Notes on an antibody Fv against a Cucurbita acetyltransferase-like protein

The most distinctive residue of this site is a tyrosine on a target helix, its aromatic ring offered to the antibody's light chain, with serines, an aspartate and an arginine close by. The target is the acetyltransferase At1g77540-like protein, isoform X2, from Cucurbita, and the sequence below may be one domain of it. Every structure and every statement about binding here comes from computer models, and nothing was tested at the bench.

Target sequence: MATPNPIAGSGTNPPKIIWNDAQRRFETEDKKAYLQYVIKNQGKVIDMIHTFVPSSKRGLGLASHLCAAAFNHAAAHSLAVVPSCSYISDTFLPRNPTWNHLLYSEDKKSNL
Starting heavy and light chains: VH: EVQLVESGGGLVQPGGSLRLSCAASGFTSDFYRDHWVRQAPGKGLEWVAYIYEPAIYTDYADSVKGRFTISADTSKNTAYLQMNSLRAEDTAVYYCARDELVLSGGTIRRRYYWGQGTLVTVSS VL: DIQMTQSPSSLSASVGDRVTITCRASQDIESQVAWYQQKPGKAPKLLIYSENRLESGVPSRFSGSGSGTDFTLTISSLQPEDFATYYCQQRFPPPWTFGQGTKVEIK

Modelled complex:
Amino acid sequence: MATPNPIAGSGTNPPKIIWNDAQRRFETEDKKAYLQYVIKNQGKVIDMIHTFVPSSKRGLGLASHLCAAAFNHAAAHSLAVVPSCSYISDTFLPRNPTWNHLLYSEDKKSNL
Amino acid sequence: EVQLVESGGGLVQPGGSLRLSCAASGFTSDFYRDHWVRQAPGKGLEWVAYIYEPAIYTDYADSVKGRFTISADTSKNTAYLQMNSLRAEDTAVYYCARDELVLSGGTIRRRYYWGQGTLVTVSS
Amino acid sequence: DIQMTQSPSSLSASVGDRVTITCRASQDIESQVAWYQQKPGKAPKLLIYSENRLESGVPSRFSGSGSGTDFTLTISSLQPEDFATYYCQQRFPPPWTFGQGTKVEIK
């Protein structure tokens, strides 16, 4: 039934990603790697602004897992996504294009 | 057309302060980050700071933390760099730059723009 | 901080030559490398972002490639207007550090 978080690229267990809405982050349990967001448009848009993975955690696919957790959250809560973070717009989404259906569209804004 | 114009550079003594401005015009996207990048005479480029939305997210190079503050006034389309406790090694041309995210027609595009720079000279 | 080590520091080339400039990141940067051209007295101009994506209006003779920590800017047939200094920059974790630059000079 429940799918695991996106694959970490190693091992049998996906990394556990915690939703910390008080700090507006999706983060690892030790809080050292995270995806920072801002909620906009009266709660309907999630702007994913920064992805941080410290050097000790790189090479483990954590940036991708943080993004997948954030997109799963957006899907579950009917949020449109703005990928302000360059990693998300330029690396993650091209590798995971099925998430493009959640992207916010400025065309809809201008058509009001 | 789109334009970034820096101002506020000049000559200042060590320990002094300056405030740089970056006035933006012609931009249409709501999703952007403003940066300061500096270049000492005859040297390479050094990233200094960026801001994403006033008071929400900023970051700085270690060499300027605690001395420089980046800010913005969105009603004036202007970003600022407050430079305090200036040192000789802060002498540089300071560029502002904007990276802009455009979400239109089902596509994602990033646009990058630079101003022409403003000179800061820190000298006794 | 991630160091970006650029080589060579300078090179001499003729119009029509194939030019290759390399940049090594001290750590994996998830392909978040950009390449800039700068002429004396001018602001840098973005050529390539996210490793291999060509900025709008940049001639197709410029290309980027790489993986992991090793990145390359290639100019397939050098033109007179390409004599400039080129910088790489990583844009993954702040600070978004630049390489030292490569000056491309006319032979």

Residues are numbered sequentially along each chain as shown, not by an antibody scheme. The tyrosine is target Y87. In the starting model, light-chain E30, Q32 and F92 packed against it, and Q32 also hydrogen-bonded to target T91. The heavy chain covered the neighboring surface. Its R110 reached the backbone of target P83 and S84 and the side chain of S89, its L101 and L103 lay on the nonpolar strand residues V82 and P83, and its Y52 hydrogen-bonded to target K40 and D47. Each candidate below was compared with the parent sequence, meaning the best design up to that point.

The first candidate carried the heavy-chain substitutions R33W/I108L, and together they were predicted to be neutral, so the parent sequence stayed as it was. R33, in CDR-H1, had hydrogen-bonded to target S86 and to the backbone of S84; W33 kept only slight contact with I49 and S84. In CDR-H3, L108 packed on target P83 and S89 where I108 had packed on L103. Heavy-chain Y52 gained a hydrogen bond to S84, which may have offset the loss of the arginine's polar contacts.

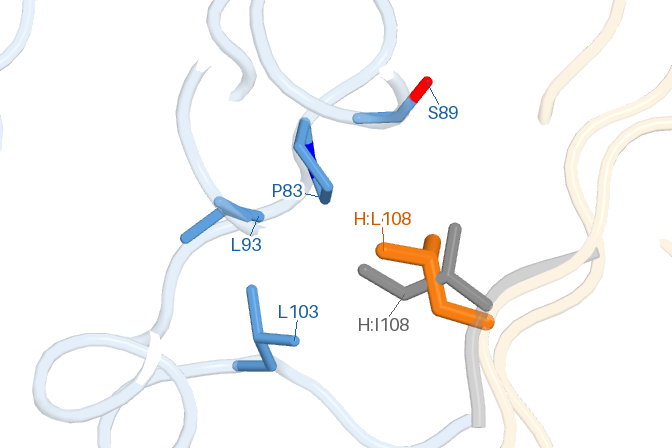
Close-up of heavy-chain I108L, with the old side chain in gray, the new one in orange and target residues P83, S89, L93 and L103 in blue. The close-ups each come from a single predicted structure, whose polar contacts are dashed; only those that persist from model to model count as bonds in the text.

Next came heavy-chain R110S with light-chain E30D, a candidate expected to be a far weaker binder, and it was not carried forward. R110 had bonded to the backbone of target P83 and S84 and to S89, while packing on S86. The model could not place S110 or D30 reliably, so no new contacts can be read for either. Serine is short and uncharged, and probably could not replace the arginine's reach, though the pair does not show how the loss was divided.

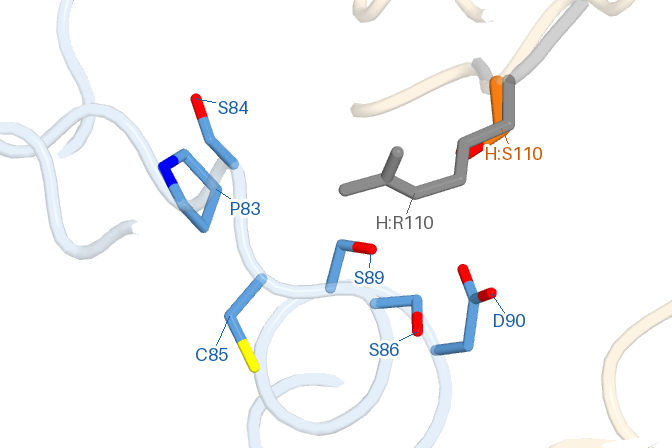
Close-up of heavy-chain R110S beside target P83, S84, S86, S89 and D90.

Heavy-chain L101H/L103Y altered two neighbors in CDR-H3. The modelled interaction got weaker, and the parent sequence was kept. H101 still packed on target P83 and added V82. Y103 gave up V82, P83 and Y104 for target L103 and S105, while its backbone kept its hydrogen bonding with E106. A likely reason is that the larger, more polar tyrosine suited the nonpolar strand less well than leucine, but the histidine may share the blame.

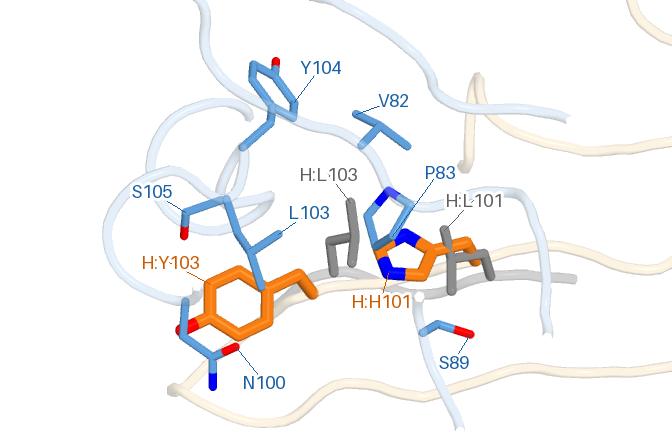
Close-up of heavy-chain L101H and L103Y with target V82, P83, L103, Y104 and S105.

In the light chain, Q27L/S50D was predicted to be neutral and was set aside. Q27, in CDR-L1, had packed on target S55 and hydrogen-bonded to R58; L27 kept the packing and lost the bond, as its side chain has no polar group. In CDR-L2, S50 had bonded to target D90, whereas D50 bonded to T91. Placing an acid against D90 is unfavorable in charge, and the new bond may have compensated.

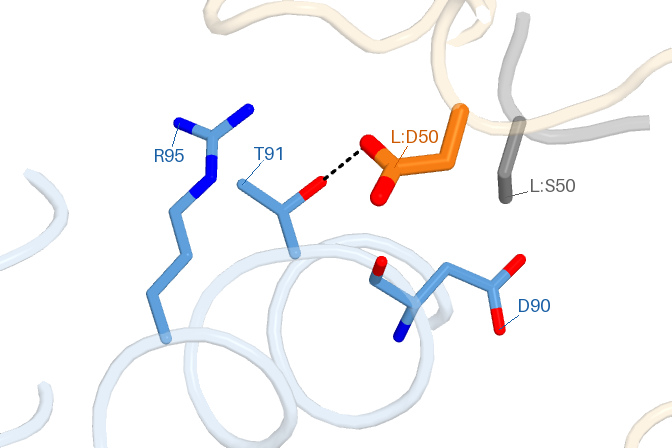
Close-up of light-chain S50D with target D90, T91 and R95.

Heavy-chain F31I was then paired with light-chain Q27Y. No real change was predicted, and neither substitution was adopted. F31, in CDR-H1, had packed on target V82, Y104 and E106, and I31 held only V82. Y27 exchanged the glutamine's hydrogen bond to R58 for packing on the same arginine and on S55. The smaller I31 covered less surface, but contacts gained elsewhere, including heavy-chain Y52 on D47, may have made up for it.

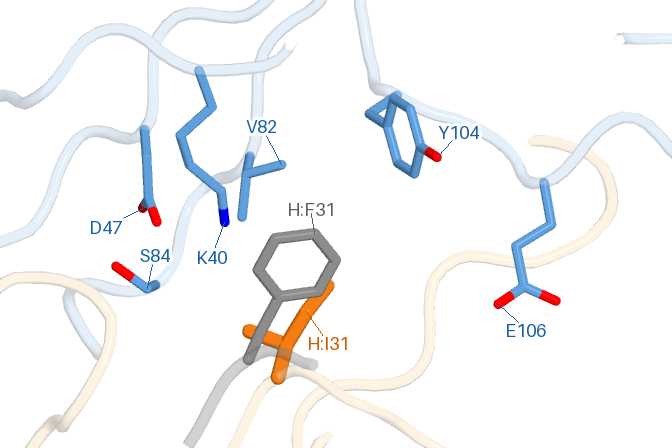
Close-up of heavy-chain F31I with target V82, S84, Y104 and E106.

Heavy-chain L103S/R110F changed two CDR-H3 positions at once, and the modelled interface deteriorated, leaving the parent sequence in place. S103 hydrogen-bonded to the backbone of target Y104 but lost the packing on V82 and P83. F110 packed on S84, S86 and S89 without any of the arginine's hydrogen bonds. Phenylalanine cannot form those bonds through its side chain, which probably hurt among so many serines, though the two changes cannot be separated.

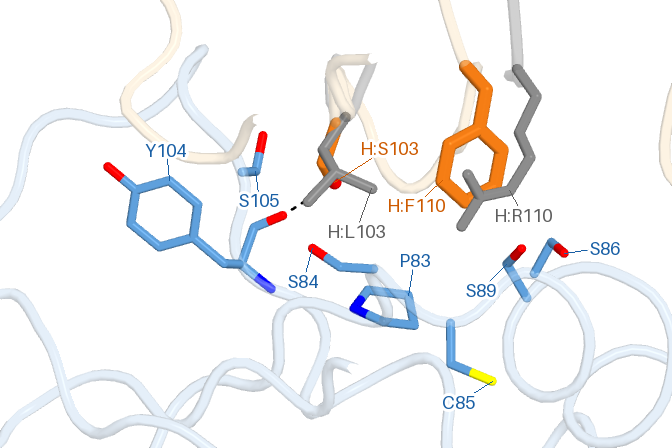
Close-up of heavy-chain L103S and R110F with target P83, S84, S86, S89 and Y104.

For heavy-chain S29K/Y112R the prediction was again neutral, and the parent sequence carried on unaltered. S29, in CDR-H1, had hydrogen-bonded to target E106, and K29 made a salt bridge with it, as opposite charges allow. Y112, near the end of CDR-H3, had only grazed D90, and R112 found no lasting contact. The contacts do not show why the new salt bridge brought no predicted gain.

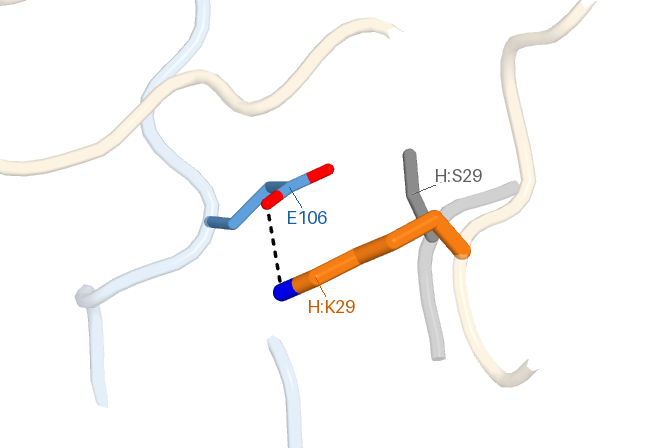
Close-up of heavy-chain S29K beside target E106.

The candidate with heavy-chain D30E and light-chain S50F was expected to bind about as well as its parent and was not kept. D30 had formed a salt bridge with target K109; E30 sat near E106 instead, two like charges together. F50 packed on D90 and T91 but gave up the serine's hydrogen bond to D90. Heavy-chain Y52 gained contacts with D47 and S84, which may have balanced these losses.

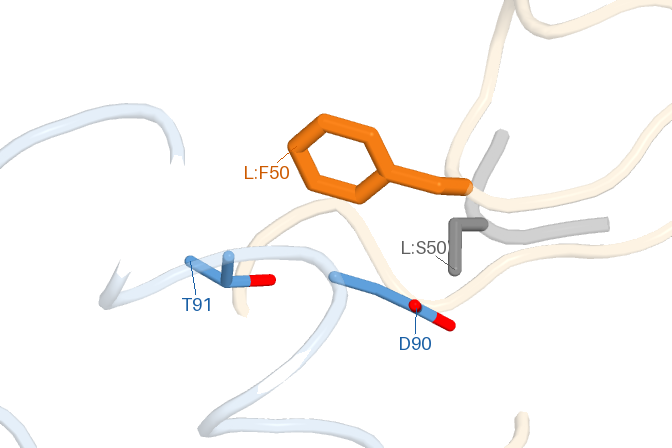
Close-up of light-chain S50F with target D90 and T91.

Heavy-chain I108P, made alone, was predicted to be beneficial, and it was carried into the parent sequence. In CDR-H3, I108 had packed only on target L103, while P108 packed on S89, L93 and L103. Y52 also gained packing on D47 and both packing on and a hydrogen bond to S84. Some polar contacts disappeared, among them the backbone bonding of heavy-chain L103 with E106 and the bond from S104 to D107. The broader contact of a nonpolar side chain with two target leucines is a plausible reason for the gain, which belongs to this one substitution.

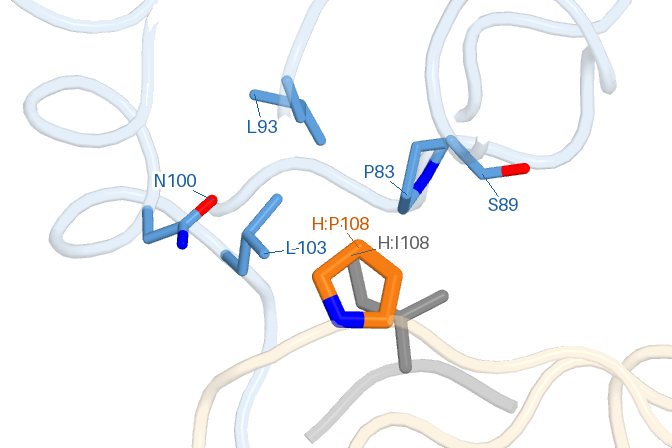
Close-up of heavy-chain I108P with target P83, S89, L93 and L103.

On that new parent, light-chain P94D was tried by itself. It was predicted to be neutral and was dropped. P94, in CDR-L3, had packed on target H50, and D94 kept that packing while adding a hydrogen bond to the same histidine. Elsewhere, heavy-chain R110 lost a salt bridge with D90, and R33 lost its bond to S86. The local polar gain may simply have been cancelled by these losses.

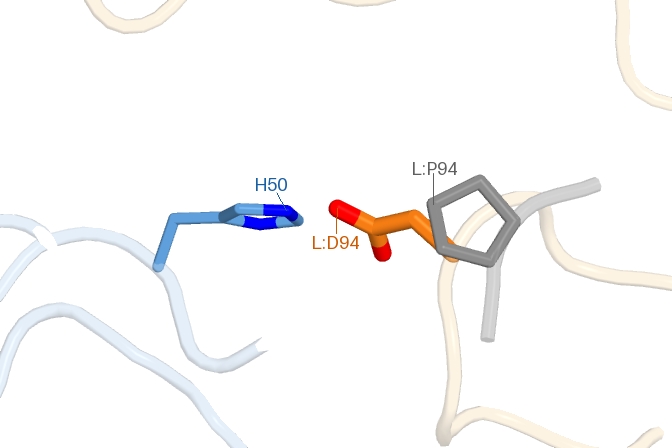
Close-up of light-chain P94D beside target H50.

Heavy-chain Y52F/L101Y came next, and the modelled interaction became far weaker, so the parent sequence was retained. Y52, in CDR-H2, had hydrogen-bonded to target K40, D47 and S84. F52 still packed on I49 and S84 but made none of those bonds, since phenylalanine lacks the hydroxyl. Y101 held V82 and P83 and bonded to the backbone of Y104. Losing the hydroxyl is the likelier cause, yet L101Y was present too, and contacts of the neighboring L103 shifted.

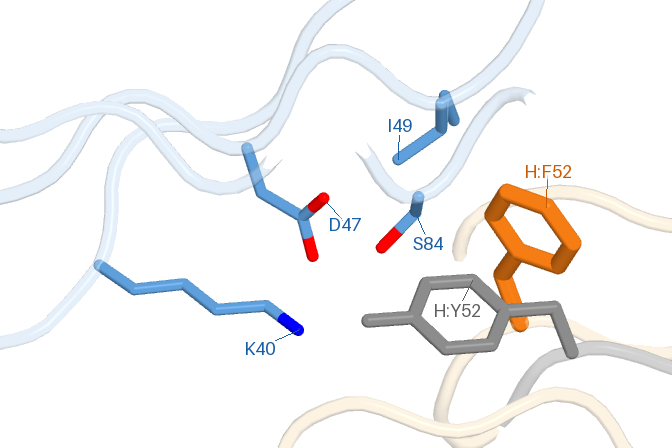
Close-up of heavy-chain Y52F with target K40, D47, I49 and S84.

With heavy-chain F31V and light-chain Q32D, the modelled interface neither improved nor deteriorated, and the parent sequence held. V31 packed on target V82 and S84, where F31 had packed on V82 and Y104. D32 merely grazed T91 and R95, losing the glutamine's packing on Y87 and its bond to T91. Light-chain E30 bonded to the backbone of G59 and L60 in this model, which may have helped to balance the weaker contact at position 32.

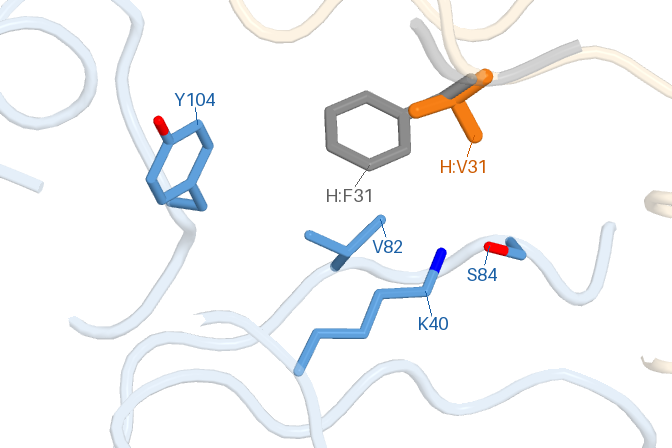
Close-up of heavy-chain F31V with target V82, S84 and Y104.

Heavy-chain L103Y returned, this time with light-chain F92S, and the candidate was expected to be a far weaker binder. The parent sequence was not changed. Y103 packed on target Y104 and S105 but lost V82 and P83. In CDR-L3, F92 had packed on A63 and Y87, and S92 only brushed R58. Both changes removed nonpolar contact, a reasonable explanation for the drop, but their shares cannot be told apart.

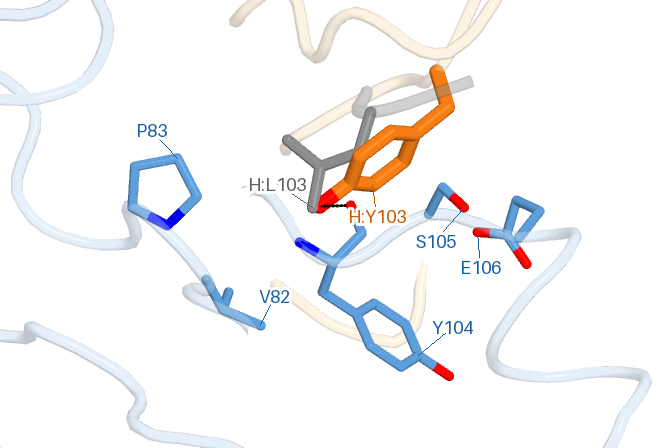
Close-up of heavy-chain L103Y with target V82, P83, Y104 and S105.

Heavy-chain I56F and light-chain Q32Y were combined in the next candidate, which was predicted to be strongly deleterious and went no further. Neither I56 nor F56, in CDR-H2, had a steady target contact. Y32 packed on Y87 and T91 but lost the glutamine's hydrogen bond to T91, and light-chain E30 lost both its packing on Y87 and its backbone bond to T91. The bulkier Y32 may have displaced E30, though the contacts hardly account for so large a drop.

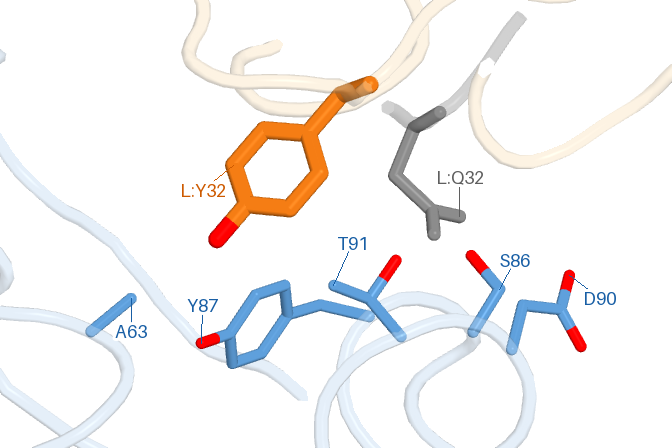
Close-up of light-chain Q32Y with target S86, Y87, D90 and T91.

Light-chain E30D/Q32M was predicted to be neutral, and the parent sequence remained. D30 kept the packing on target Y87 and the salt bridge with R95 but lost the backbone hydrogen bond to T91. M32 packed on S86 and Y87, giving up the glutamine's bond to T91. Methionine's nonpolar side chain suits an aromatic neighbor, which may have paid for the lost polar contacts.

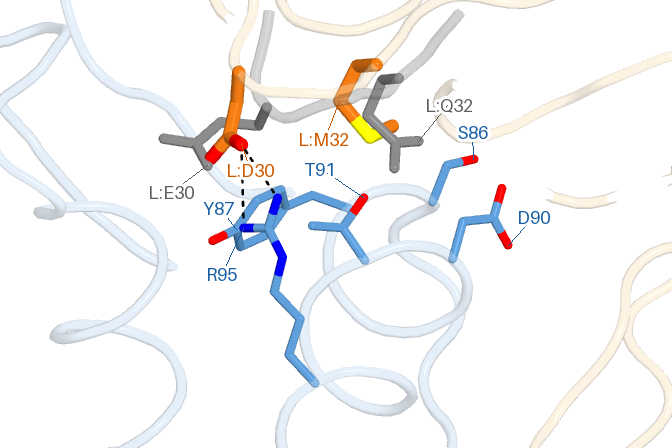
Close-up of light-chain E30D and Q32M with target S86, Y87, T91 and R95.

Heavy-chain Y57L was then joined with light-chain Q32M. This candidate was expected to be a stronger binder, and both substitutions entered the parent sequence. Y57, in CDR-H2, had packed on target I49 and H50 and hydrogen-bonded to H50; L57 kept only I49. M32 again packed on S86 and Y87. Heavy-chain Y112 gained a bond to D90, and light-chain D28 gained contacts with R58. Nonpolar matches at I49 and Y87 may have contributed, but Y57L was never tested alone, so the gain belongs to the pair.

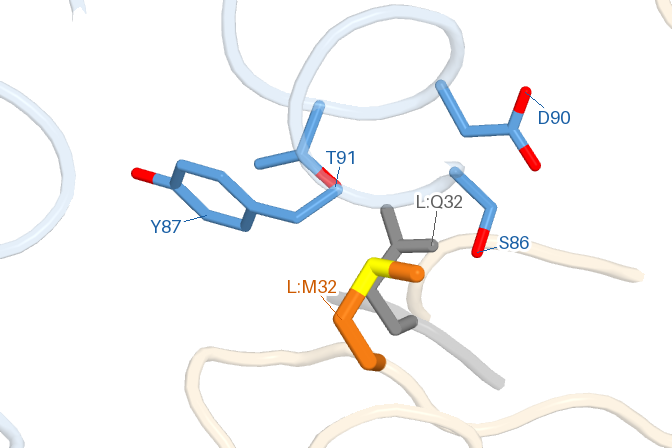
Close-up of light-chain Q32M with target S86, Y87, D90 and T91.

Heavy-chain L103I, made alone on this parent, was predicted to be neutral and was not adopted. L103 had packed on target V82, P83 and Y104, whereas I103 packed on target L103, and D30 lost its salt bridge with K109. Those contacts would suggest a loss that was not predicted. The similar size and nonpolar character of the two side chains may be why the change was tolerated.

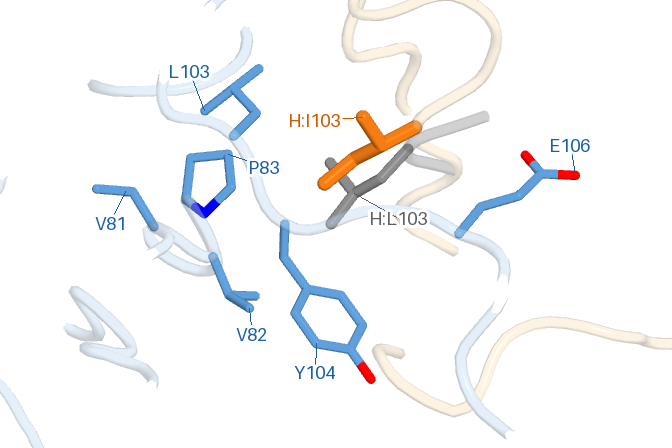
Close-up of heavy-chain L103I with target V82, P83, L103 and Y104.

The best design was therefore the start plus heavy-chain Y57L and I108P and light-chain Q32M, and it was predicted to be a far stronger binder than the starting sequence.

Final heavy and light chains: VH: EVQLVESGGGLVQPGGSLRLSCAASGFTSDFYRDHWVRQAPGKGLEWVAYIYEPAILTDYADSVKGRFTISADTSKNTAYLQMNSLRAEDTAVYYCARDELVLSGGTPRRRYYWGQGTLVTVSS VL: DIQMTQSPSSLSASVGDRVTITCRASQDIESMVAWYQQKPGKAPKLLIYSENRLESGVPSRFSGSGSGTDFTLTISSLQPEDFATYYCQQRFPPPWTFGQGTKVEIK

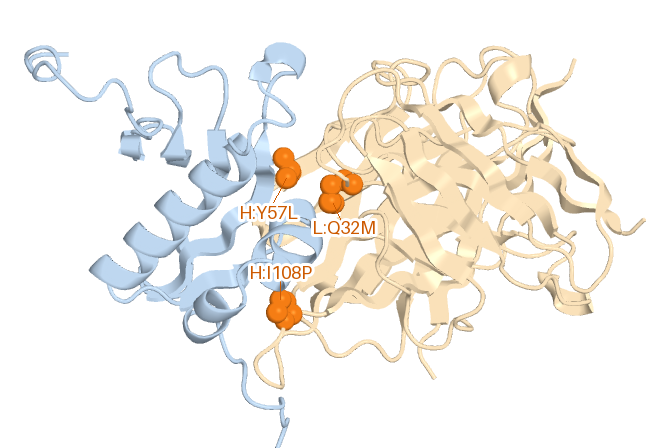
The whole final complex, with the target in pale blue, the binder in pale orange and the side chains that differ from the start as orange spheres.

Taken together, the predictions favored a heavy chain that joined polar reach to nonpolar cover. At position 110 they favored a long, positively charged arginine, able to bond around target P83, S84 and S89 and to pair with D90. Serine and phenylalanine there both appeared in weaker candidates, each with a second substitution. At position 52 they favored tyrosine, whose hydroxyl could serve K40, D47 and S84, although phenylalanine was seen only alongside L101Y.

At heavy-chain 103, a medium-sized nonpolar side chain suited target V82 and P83. Isoleucine was tolerated, while tyrosine and serine appeared only in losing combinations. Leucine at 101 was the safer choice, though its replacements were never isolated. Proline at 108, facing target L93 and L103, had the clearest support, because it was tested alone; leucine there, paired with R33W, brought no change.

On the light chain, position 32 called for a side chain that could lie on Y87 without crowding its neighbors. Methionine was neutral in one pair and part of a gain in another, aspartate was neutral with F31V, and tyrosine came with a large loss beside I56F. Phenylalanine at 92 also covered Y87 and was best kept, with the caution that its serine replacement came together with L103Y. Heavy-chain L57 was supported only in company with M32.

Other positions were more forgiving in the models. Heavy-chain 29, 30 and 31 and light-chain 27, 50 and 94 all accepted the changes tried without a clear shift, so an added charge or hydrogen bond there was no assurance of a gain. What the predictions warned against was giving up the polar reach of R110 or Y52, or the nonpolar cover over V82, P83 and Y87.